Nanobody design against CopZ

The target is the bacterial copper chaperone CopZ.

Target sequence: METIKFKVTGMSCEHCVKRVEESVLTINGVEKVKVHLKKGIAKVKYNQQLATPAKINDAVIAAGYEASIVE

Starting nanobody, numbered sequentially along the chain: QVQLVESGGGLVQAGDSLTLSCAASGRGFSDYAMGWFRQHPGKEREFVASIGSVGGFTYYADSVKGRFTISRDDVKNMVYLQMNSLKPEDTAVYYCAARETKYNPYRPENYKYWGQGTQVTVSS

Folding the sequences together gives this model.
Amino acid sequence: METIKFKVTGMSCEHCVKRVEESVLTINGVEKVKVHLKKGIAKVKYNQQLATPAKINDAVIAAGYEASIVE
Amino acid sequence: QVQLVESGGGLVQAGDSLTLSCAASGRGFSDYAMGWFRQHPGKEREFVASIGSVGGFTYYADSVKGRFTISRDDVKNMVYLQMNSLKPEDTAVYYCAARETKYNPYRPENYKYWGQGTQVTVSS
């Protein structure tokens, strides 16, 4: 299991947080998503054998937001 | 404080379709992601399907993909599981459950509230 951070822009409310959480959890291997609305940061715990940061980033984009890896 | 009651189970033939319903009462149903689990005799509960609270995201076990469809109606506080092309292997007690959106949908320990279950029996 690894944890990675994404900078997420365009989130303005708790419904946005839930959309990001739910979209990222469609990626096989994701265990938990914690979104910090004020900081615009999503922390994702995932199995690196099943999921990649690129696929997770794509899920944030599919939810309607922009994202980049922070480290 | 969500209460869940499943219905719609029964005895059907292989190849038949069946719709399960889950009625939710209490406050906050629209804030929870929902799921269906099933328990075969002598086995642990296994994941079947989940639906998110926002955006309509769905999650399915590989064994039911293409045959089962989860849906929800937040006006009626209902969750549905449409089961098509049923097989004897689908025989189980089916449970409706609620989880927070931040947790993985696949593990039963991530679900806070559970129904009592409804029996589905598929004869060959």

Nothing here has been assayed, and all structures and effects on binding are model predictions.

The first candidate, p.Phe57Leu + p.Arg107His, is a poorer predicted binder than the starting design. It removes an aromatic ring from CDR2 and a positive charge from CDR3. Neither design can be placed reliably on the target, so contacts offer no explanation.

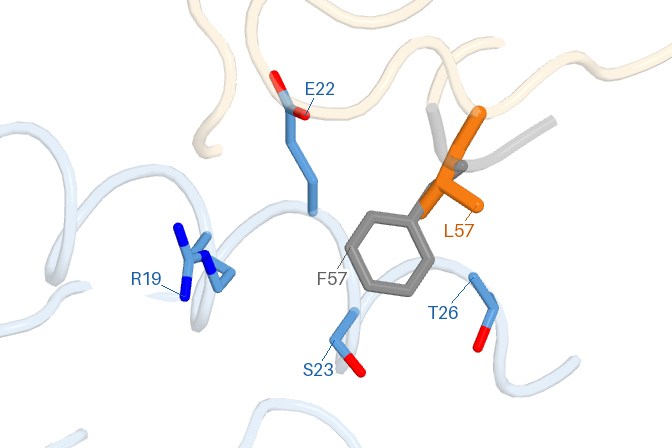
The p.Phe57Leu edit near target Arg19, Glu22, Ser23 and Thr26, with the old side chain gray, the new one orange and target residues blue. Only one of the repeated predictions is pictured each time, with dashes for its possible hydrogen bonds; the text goes by what most predictions agree on, which may be fewer bonds.

With p.Gly52Met + p.Tyr59Leu, computed binding goes down. CDR2 gains bulk at one position and loses a phenol ring at another, but the binding mode is still unresolved and the cause is unclear.

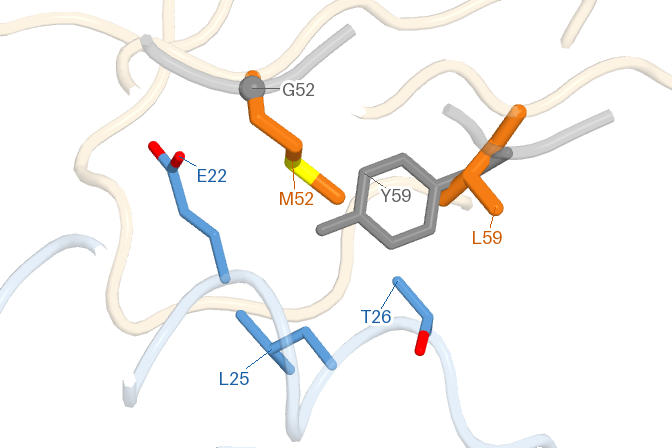
The p.Gly52Met + p.Tyr59Leu edits with target Glu22, Leu25 and Thr26.

The pair p.Lys102Ile + p.Asn104Ser is predicted to be advantageous and becomes the working design. A defined complex now appears, in which these CDR3 residues lie along a target strand: Ile102 against target Val33 and Ser104 against target Glu31, each forming a backbone-to-backbone hydrogen bond with its partner. Isoleucine favors extended backbone, and losing the lysine may ease repulsion from target Lys32 and Lys34, although neither edit is tested alone.

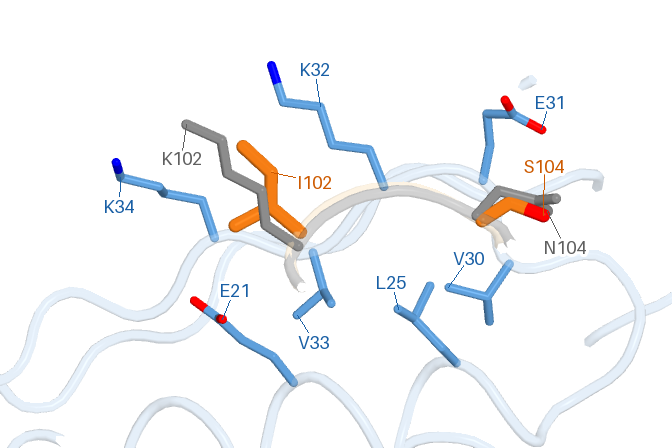
The p.Lys102Ile + p.Asn104Ser edits beside target residues including Glu31, Lys32, Val33 and Lys34.

Adding p.Val54Ile gives what is expected to be a weaker binder. Val54 in CDR2 rests against His15, Lys18 and Arg19 of the target helix, whereas the isoleucine candidate has no dependable placement. The contacts do not show why an extra methylene group matters in this background.

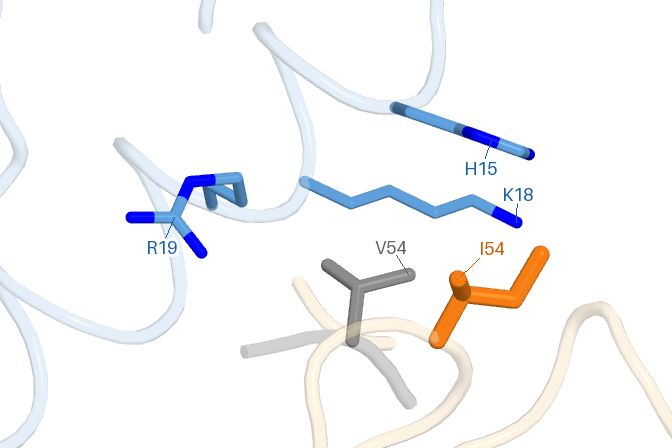
The p.Val54Ile edit with target His15, Lys18 and Arg19.

Computed binding goes down for p.Ser53Asn + p.Phe57Asp + p.Tyr59Phe, and the complex becomes uncertain. Ser53 only grazes the target, but Phe57 covers target Glu22, Ser23 and Thr26, while Tyr59 leans on target Leu25 and Thr26 and hydrogen-bonds to both the side chain and backbone of Glu22. Placing a carboxylate beside that glutamate and deleting the tyrosine hydroxyl are both plausible costs.

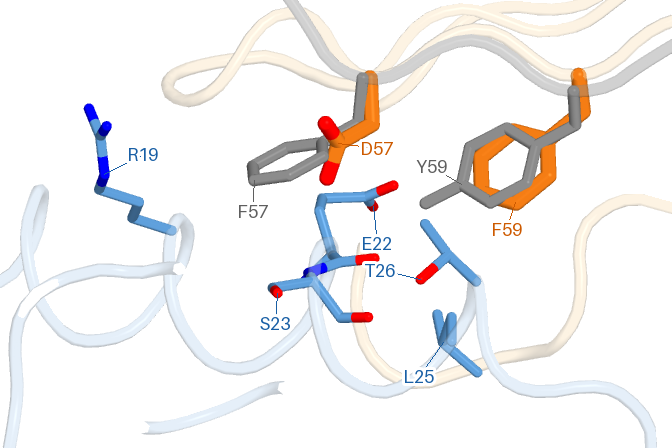
The p.Phe57Asp + p.Tyr59Phe edits with target Arg19, Glu22, Ser23, Leu25 and Thr26.

The candidate p.Tyr59Ala + p.Tyr103Phe + p.Asn110Arg is predicted to be severely damaging. No clear binding mode survives. Alanine cannot supply the ring or hydroxyl of Tyr59, which may matter more than altering Tyr103, against target Lys32, or Asn110, at the fringe of target Glu31.

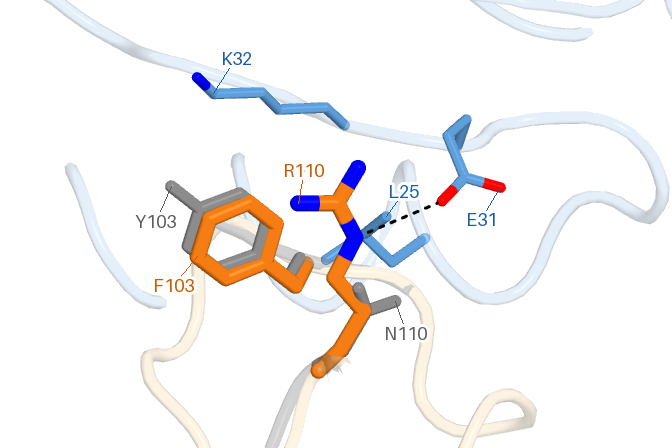
The p.Tyr103Phe + p.Asn110Arg edits with target Leu25, Glu31 and Lys32.

Combining p.Gly52Ser + p.Val54Pro + p.Phe57Tyr yields a poorer predicted binder, with no reliable placement. Gly52 sits just within reach of target Glu22, and the other two positions lie on the same helix. Replacing a glycine and introducing a proline could reshape CDR2.

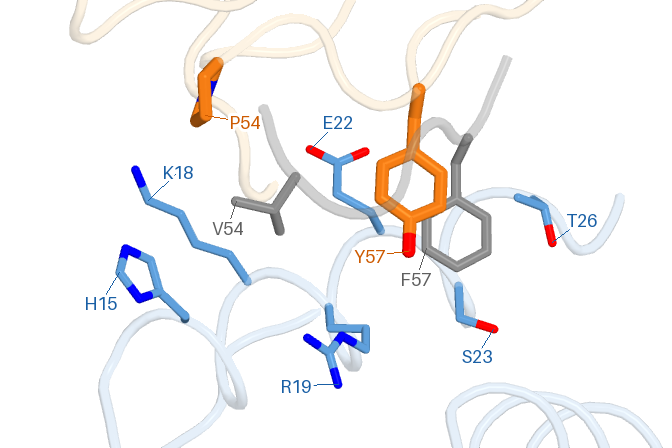
The p.Val54Pro + p.Phe57Tyr edits with target His15, Lys18, Arg19, Glu22, Ser23 and Thr26.

On its own, p.Thr101Ser makes computed binding go down. Thr101 in CDR3 hydrogen-bonds to target Glu21 and touches Glu22. Serine keeps the bond but loses the Glu22 contact, suggesting that the threonine methyl provides useful packing in this arrangement.

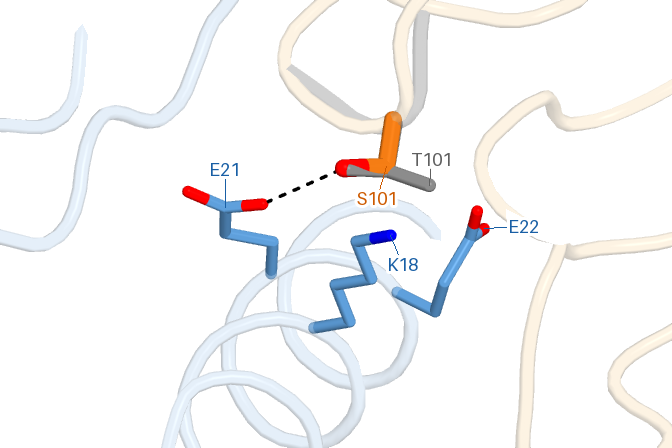
The p.Thr101Ser edit with target Lys18, Glu21 and Glu22.

The set p.Ser53Glu + p.Gly55Gln + p.Asn110His is expected to make a weaker binder. The original residues only skim the target: Ser53 at Lys18 and Glu22, Gly55 at Arg19, and Asn110 at Glu31. The complex is no longer well defined, perhaps because the new glutamate repels target Glu22 or the loop needs its glycine.

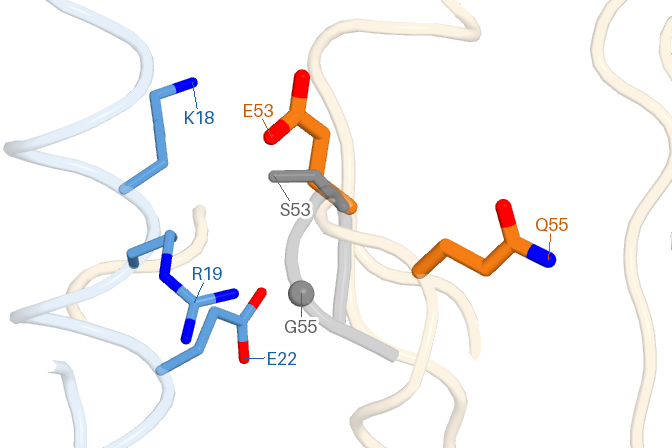
The p.Ser53Glu + p.Gly55Gln edits with target Lys18, Arg19 and Glu22.

With p.Ser53Gln + p.Gly56Glu + p.Thr101Ser, computed binding goes up, and this becomes the working design. Gln53 settles against target Lys18 and hydrogen-bonds through its backbone to target Glu22. Position 56, previously without a stable contact, now forms a salt bridge with target Arg19, and Ser101 switches its hydrogen bond from target Glu21 to Lys18.

The surroundings shift too. Binder Val54 gains a backbone hydrogen bond to target Glu22 but leaves Arg19, binder Ile102 reaches target Lys32, and binder Asn110 bonds to target Glu31. Binder Asp31 loses its salt bridge to target Lys18, and Tyr59 keeps only its bond to the backbone of target Glu22. Since serine at 101 was unfavorable alone, the CDR2 edits probably either outweigh it or give it a better setting.

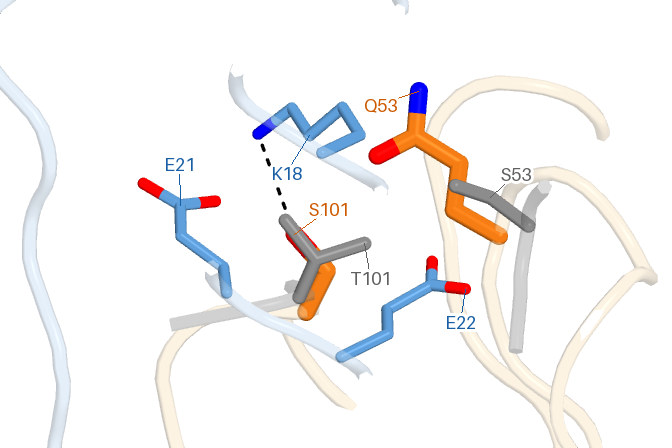
The p.Ser53Gln + p.Thr101Ser edits with target Lys18, Glu21 and Glu22.

A much poorer predicted binder results from p.Val54Gln + p.Tyr59Lys + p.Arg107Glu, and its position on the target is unresolved. Arg107 forms a salt bridge with target Glu31, so reversing its charge likely turns attraction into repulsion. The nonpolar surfaces that Val54 and Tyr59 present to the helix change at the same time.

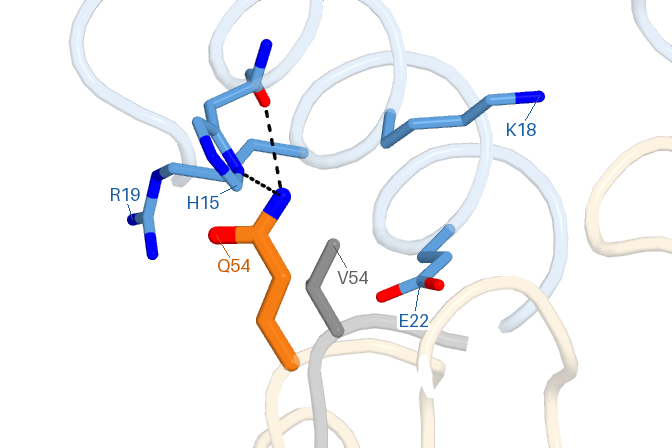
The p.Val54Gln edit with target His15, Lys18, Arg19 and Glu22.

Tried on the current working design, p.Val54Ile is predicted to be advantageous and is carried forward. Isoleucine keeps the contacts with target His15 and Lys18 and the backbone bond to Glu22, and also reaches Arg19. Binder Glu56 gains a hydrogen bond to target His15, while Asn110 loses its bond to target Glu31. Valine had lost touch with Arg19 in this background, so the longer side chain may fill a gap that was absent when the same edit was tried earlier.

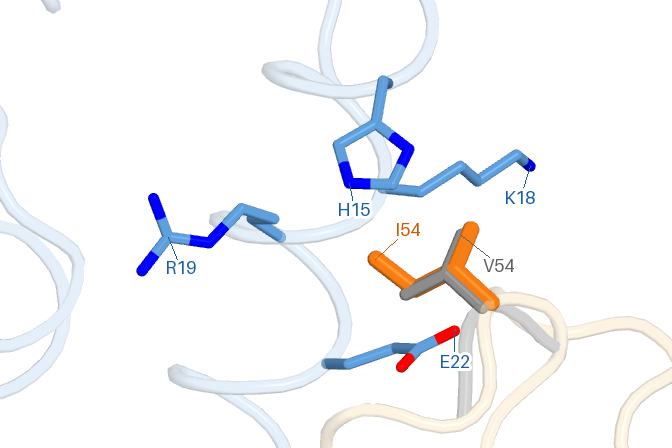
The p.Val54Ile edit with target His15, Lys18, Arg19 and Glu22.

The candidate p.Tyr59Thr + p.Ile102Leu is expected to be a weaker binder. Thr59 still touches target Thr26 but loses Leu25 and the bond to the Glu22 backbone. Leu102 keeps the backbone pairing with target Val33, yet its packing moves from Lys32 and Val33 to Lys34. New contacts from binder Gln53 to target Lys18 and binder Tyr106 to target Thr26 apparently do not compensate.

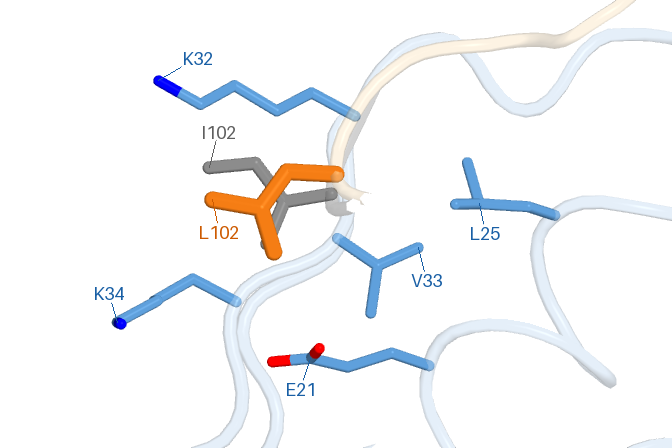
The p.Ile102Leu edit with target Glu21, Leu25, Lys32, Val33 and Lys34.

Computed binding goes down sharply with p.Gly52Leu + p.Tyr59Arg + p.Ile102Val, leaving no trustworthy complex. Leucine may crowd target Glu22, arginine replaces the ring lying on target Leu25 and Thr26, and valine offers less surface to the target strand. Their effects cannot be separated.

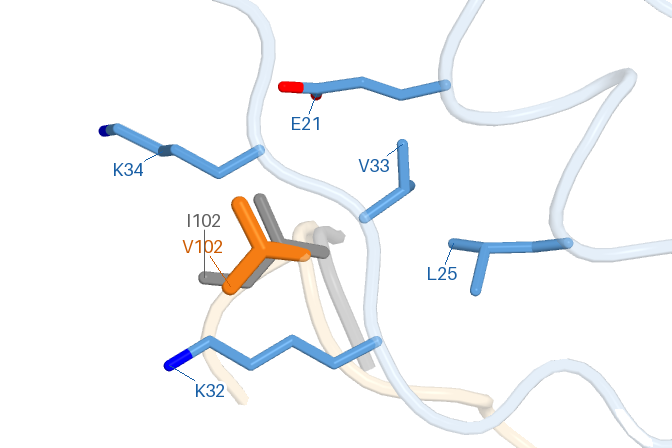
The p.Ile102Val edit with target Glu21, Leu25, Lys32, Val33 and Lys34.

The combination p.Ile54Val + p.Ser101Glu + p.Ser104Met is predicted to be strongly damaging, and the binding mode is lost. Valine was compatible with earlier complexes, so suspicion falls more on the other edits. Glu101 replaces the hydroxyl bonded to target Lys18 with a negative charge near Glu21 and Glu22, and Met104 adds bulk where the backbone pairs with target Glu31.

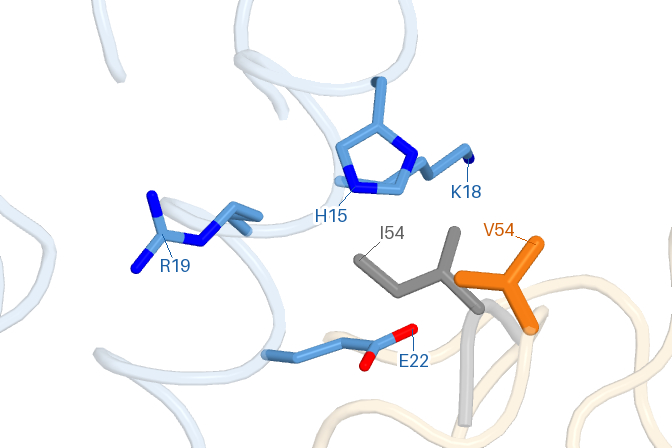
The p.Ile54Val edit, laid onto the earlier design's pose, with target His15, Lys18, Arg19 and Glu22.

A better predicted binder comes from p.Ser30Glu + p.Tyr106Asp + p.Pro108Ala, which becomes the working design. Tyr106 in CDR3 only brushed target Leu25 and Thr26, and none of the new residues, including Glu30 in CDR1, holds a lasting contact. The contacts do not explain the gain.

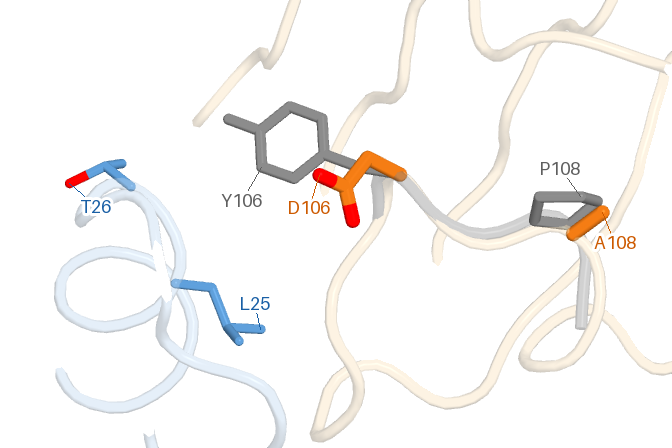
The p.Tyr106Asp + p.Pro108Ala edits with target Leu25 and Thr26.

The candidate p.Gln53Ala + p.Phe57Leu + p.Tyr59Pro is expected to be a far weaker binder. Ala53 preserves the contacts of glutamine. Leu57 gains a backbone bond to target Glu22 but loses Arg19 and Ser23, and Pro59 gives up all the tyrosine's contacts. Binder Asp31 regains its salt bridge to target Lys18, Ile54 touches target Glu22, and Ser101 returns from target Lys18 to Glu21. Losing both aromatic rings from the helix is the likeliest cost.

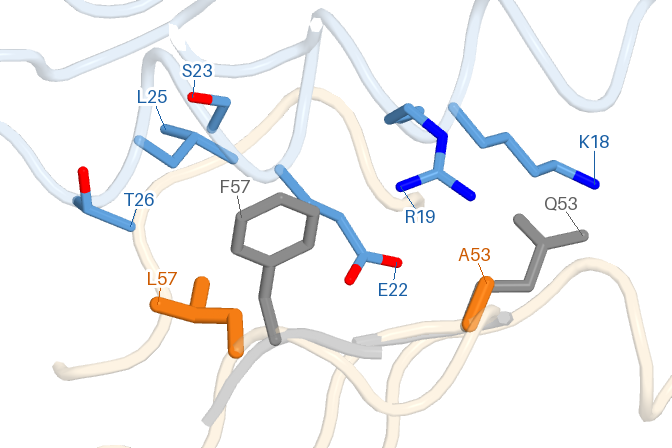
The p.Gln53Ala + p.Phe57Leu edits with target Lys18, Arg19, Glu22, Ser23, Leu25 and Thr26.

With p.Gly52Arg + p.Ile54Tyr + p.Tyr59Ile, computed binding goes down steeply, and the nanobody cannot be placed with confidence. Large side chains at 52 and 54 may crowd the target helix between His15 and Glu22, while Ile59 has no hydroxyl to bond to the target backbone.

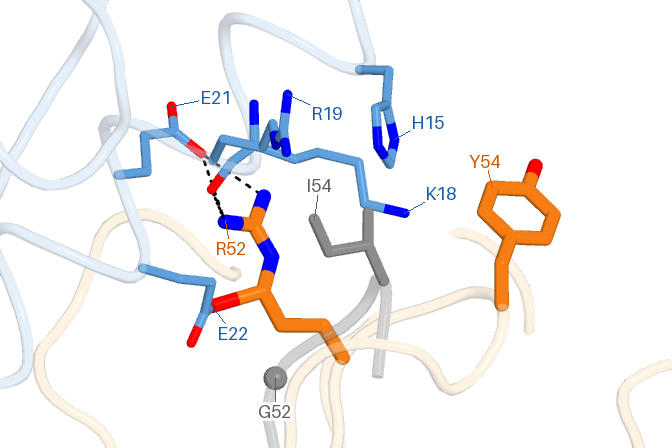
The p.Gly52Arg + p.Ile54Tyr edits with target His15, Lys18, Arg19, Glu21 and Glu22.

The best design overall carries p.Ser30Glu + p.Ser53Gln + p.Val54Ile + p.Gly56Glu + p.Thr101Ser + p.Lys102Ile + p.Asn104Ser + p.Tyr106Asp + p.Pro108Ala. It is a far better predicted binder than the start and has a confidently modelled interface.

Final sequence: QVQLVESGGGLVQAGDSLTLSCAASGRGFEDYAMGWFRQHPGKEREFVASIGQIGEFTYYADSVKGRFTISRDDVKNMVYLQMNSLKPEDTAVYYCAARESIYSPDRAENYKYWGQGTQVTVSS

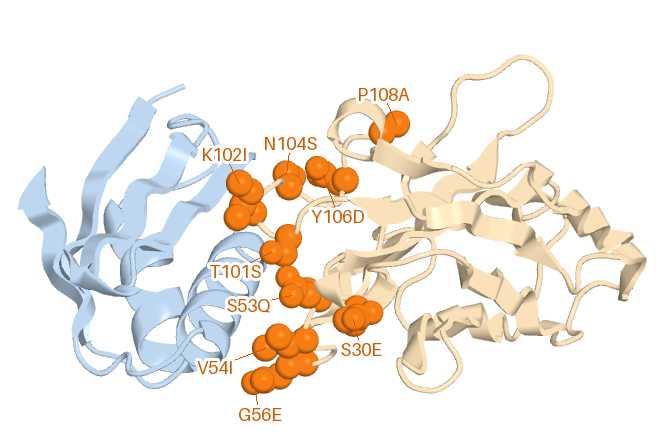
The final complex, with the target pale blue, the binder pale orange and side chains that differ from the start as orange spheres.

The predictions favor a binder that holds both the CopZ helix and the nearby strand. On the helix, they favor aromatic Phe57 over target Arg19, Glu22, Ser23 and Thr26, and Tyr59 on target Leu25 and Thr26, bonded to the Glu22 backbone. Acidic Glu56 pairs with target Arg19, while Gln53 and a small hydroxyl side chain at 101 meet target Lys18. In that setting, isoleucine is preferred to valine at 54, against target His15, Lys18 and Arg19. On the strand, they favor Ile102 and a small Ser104 pairing backbones with target Val33 and Glu31, Tyr103 against target Lys32, and basic Arg107 opposite target Glu31.

They disfavor replacing Tyr59, Phe57 or Gly52, and placing acidic side chains at binder positions 53, 57, 101 or 107, near the target's glutamates. These warnings all come from combined edits, so the cost of each change alone is uncertain. Small edits at 54 and 101 are best judged afresh whenever their neighbors change.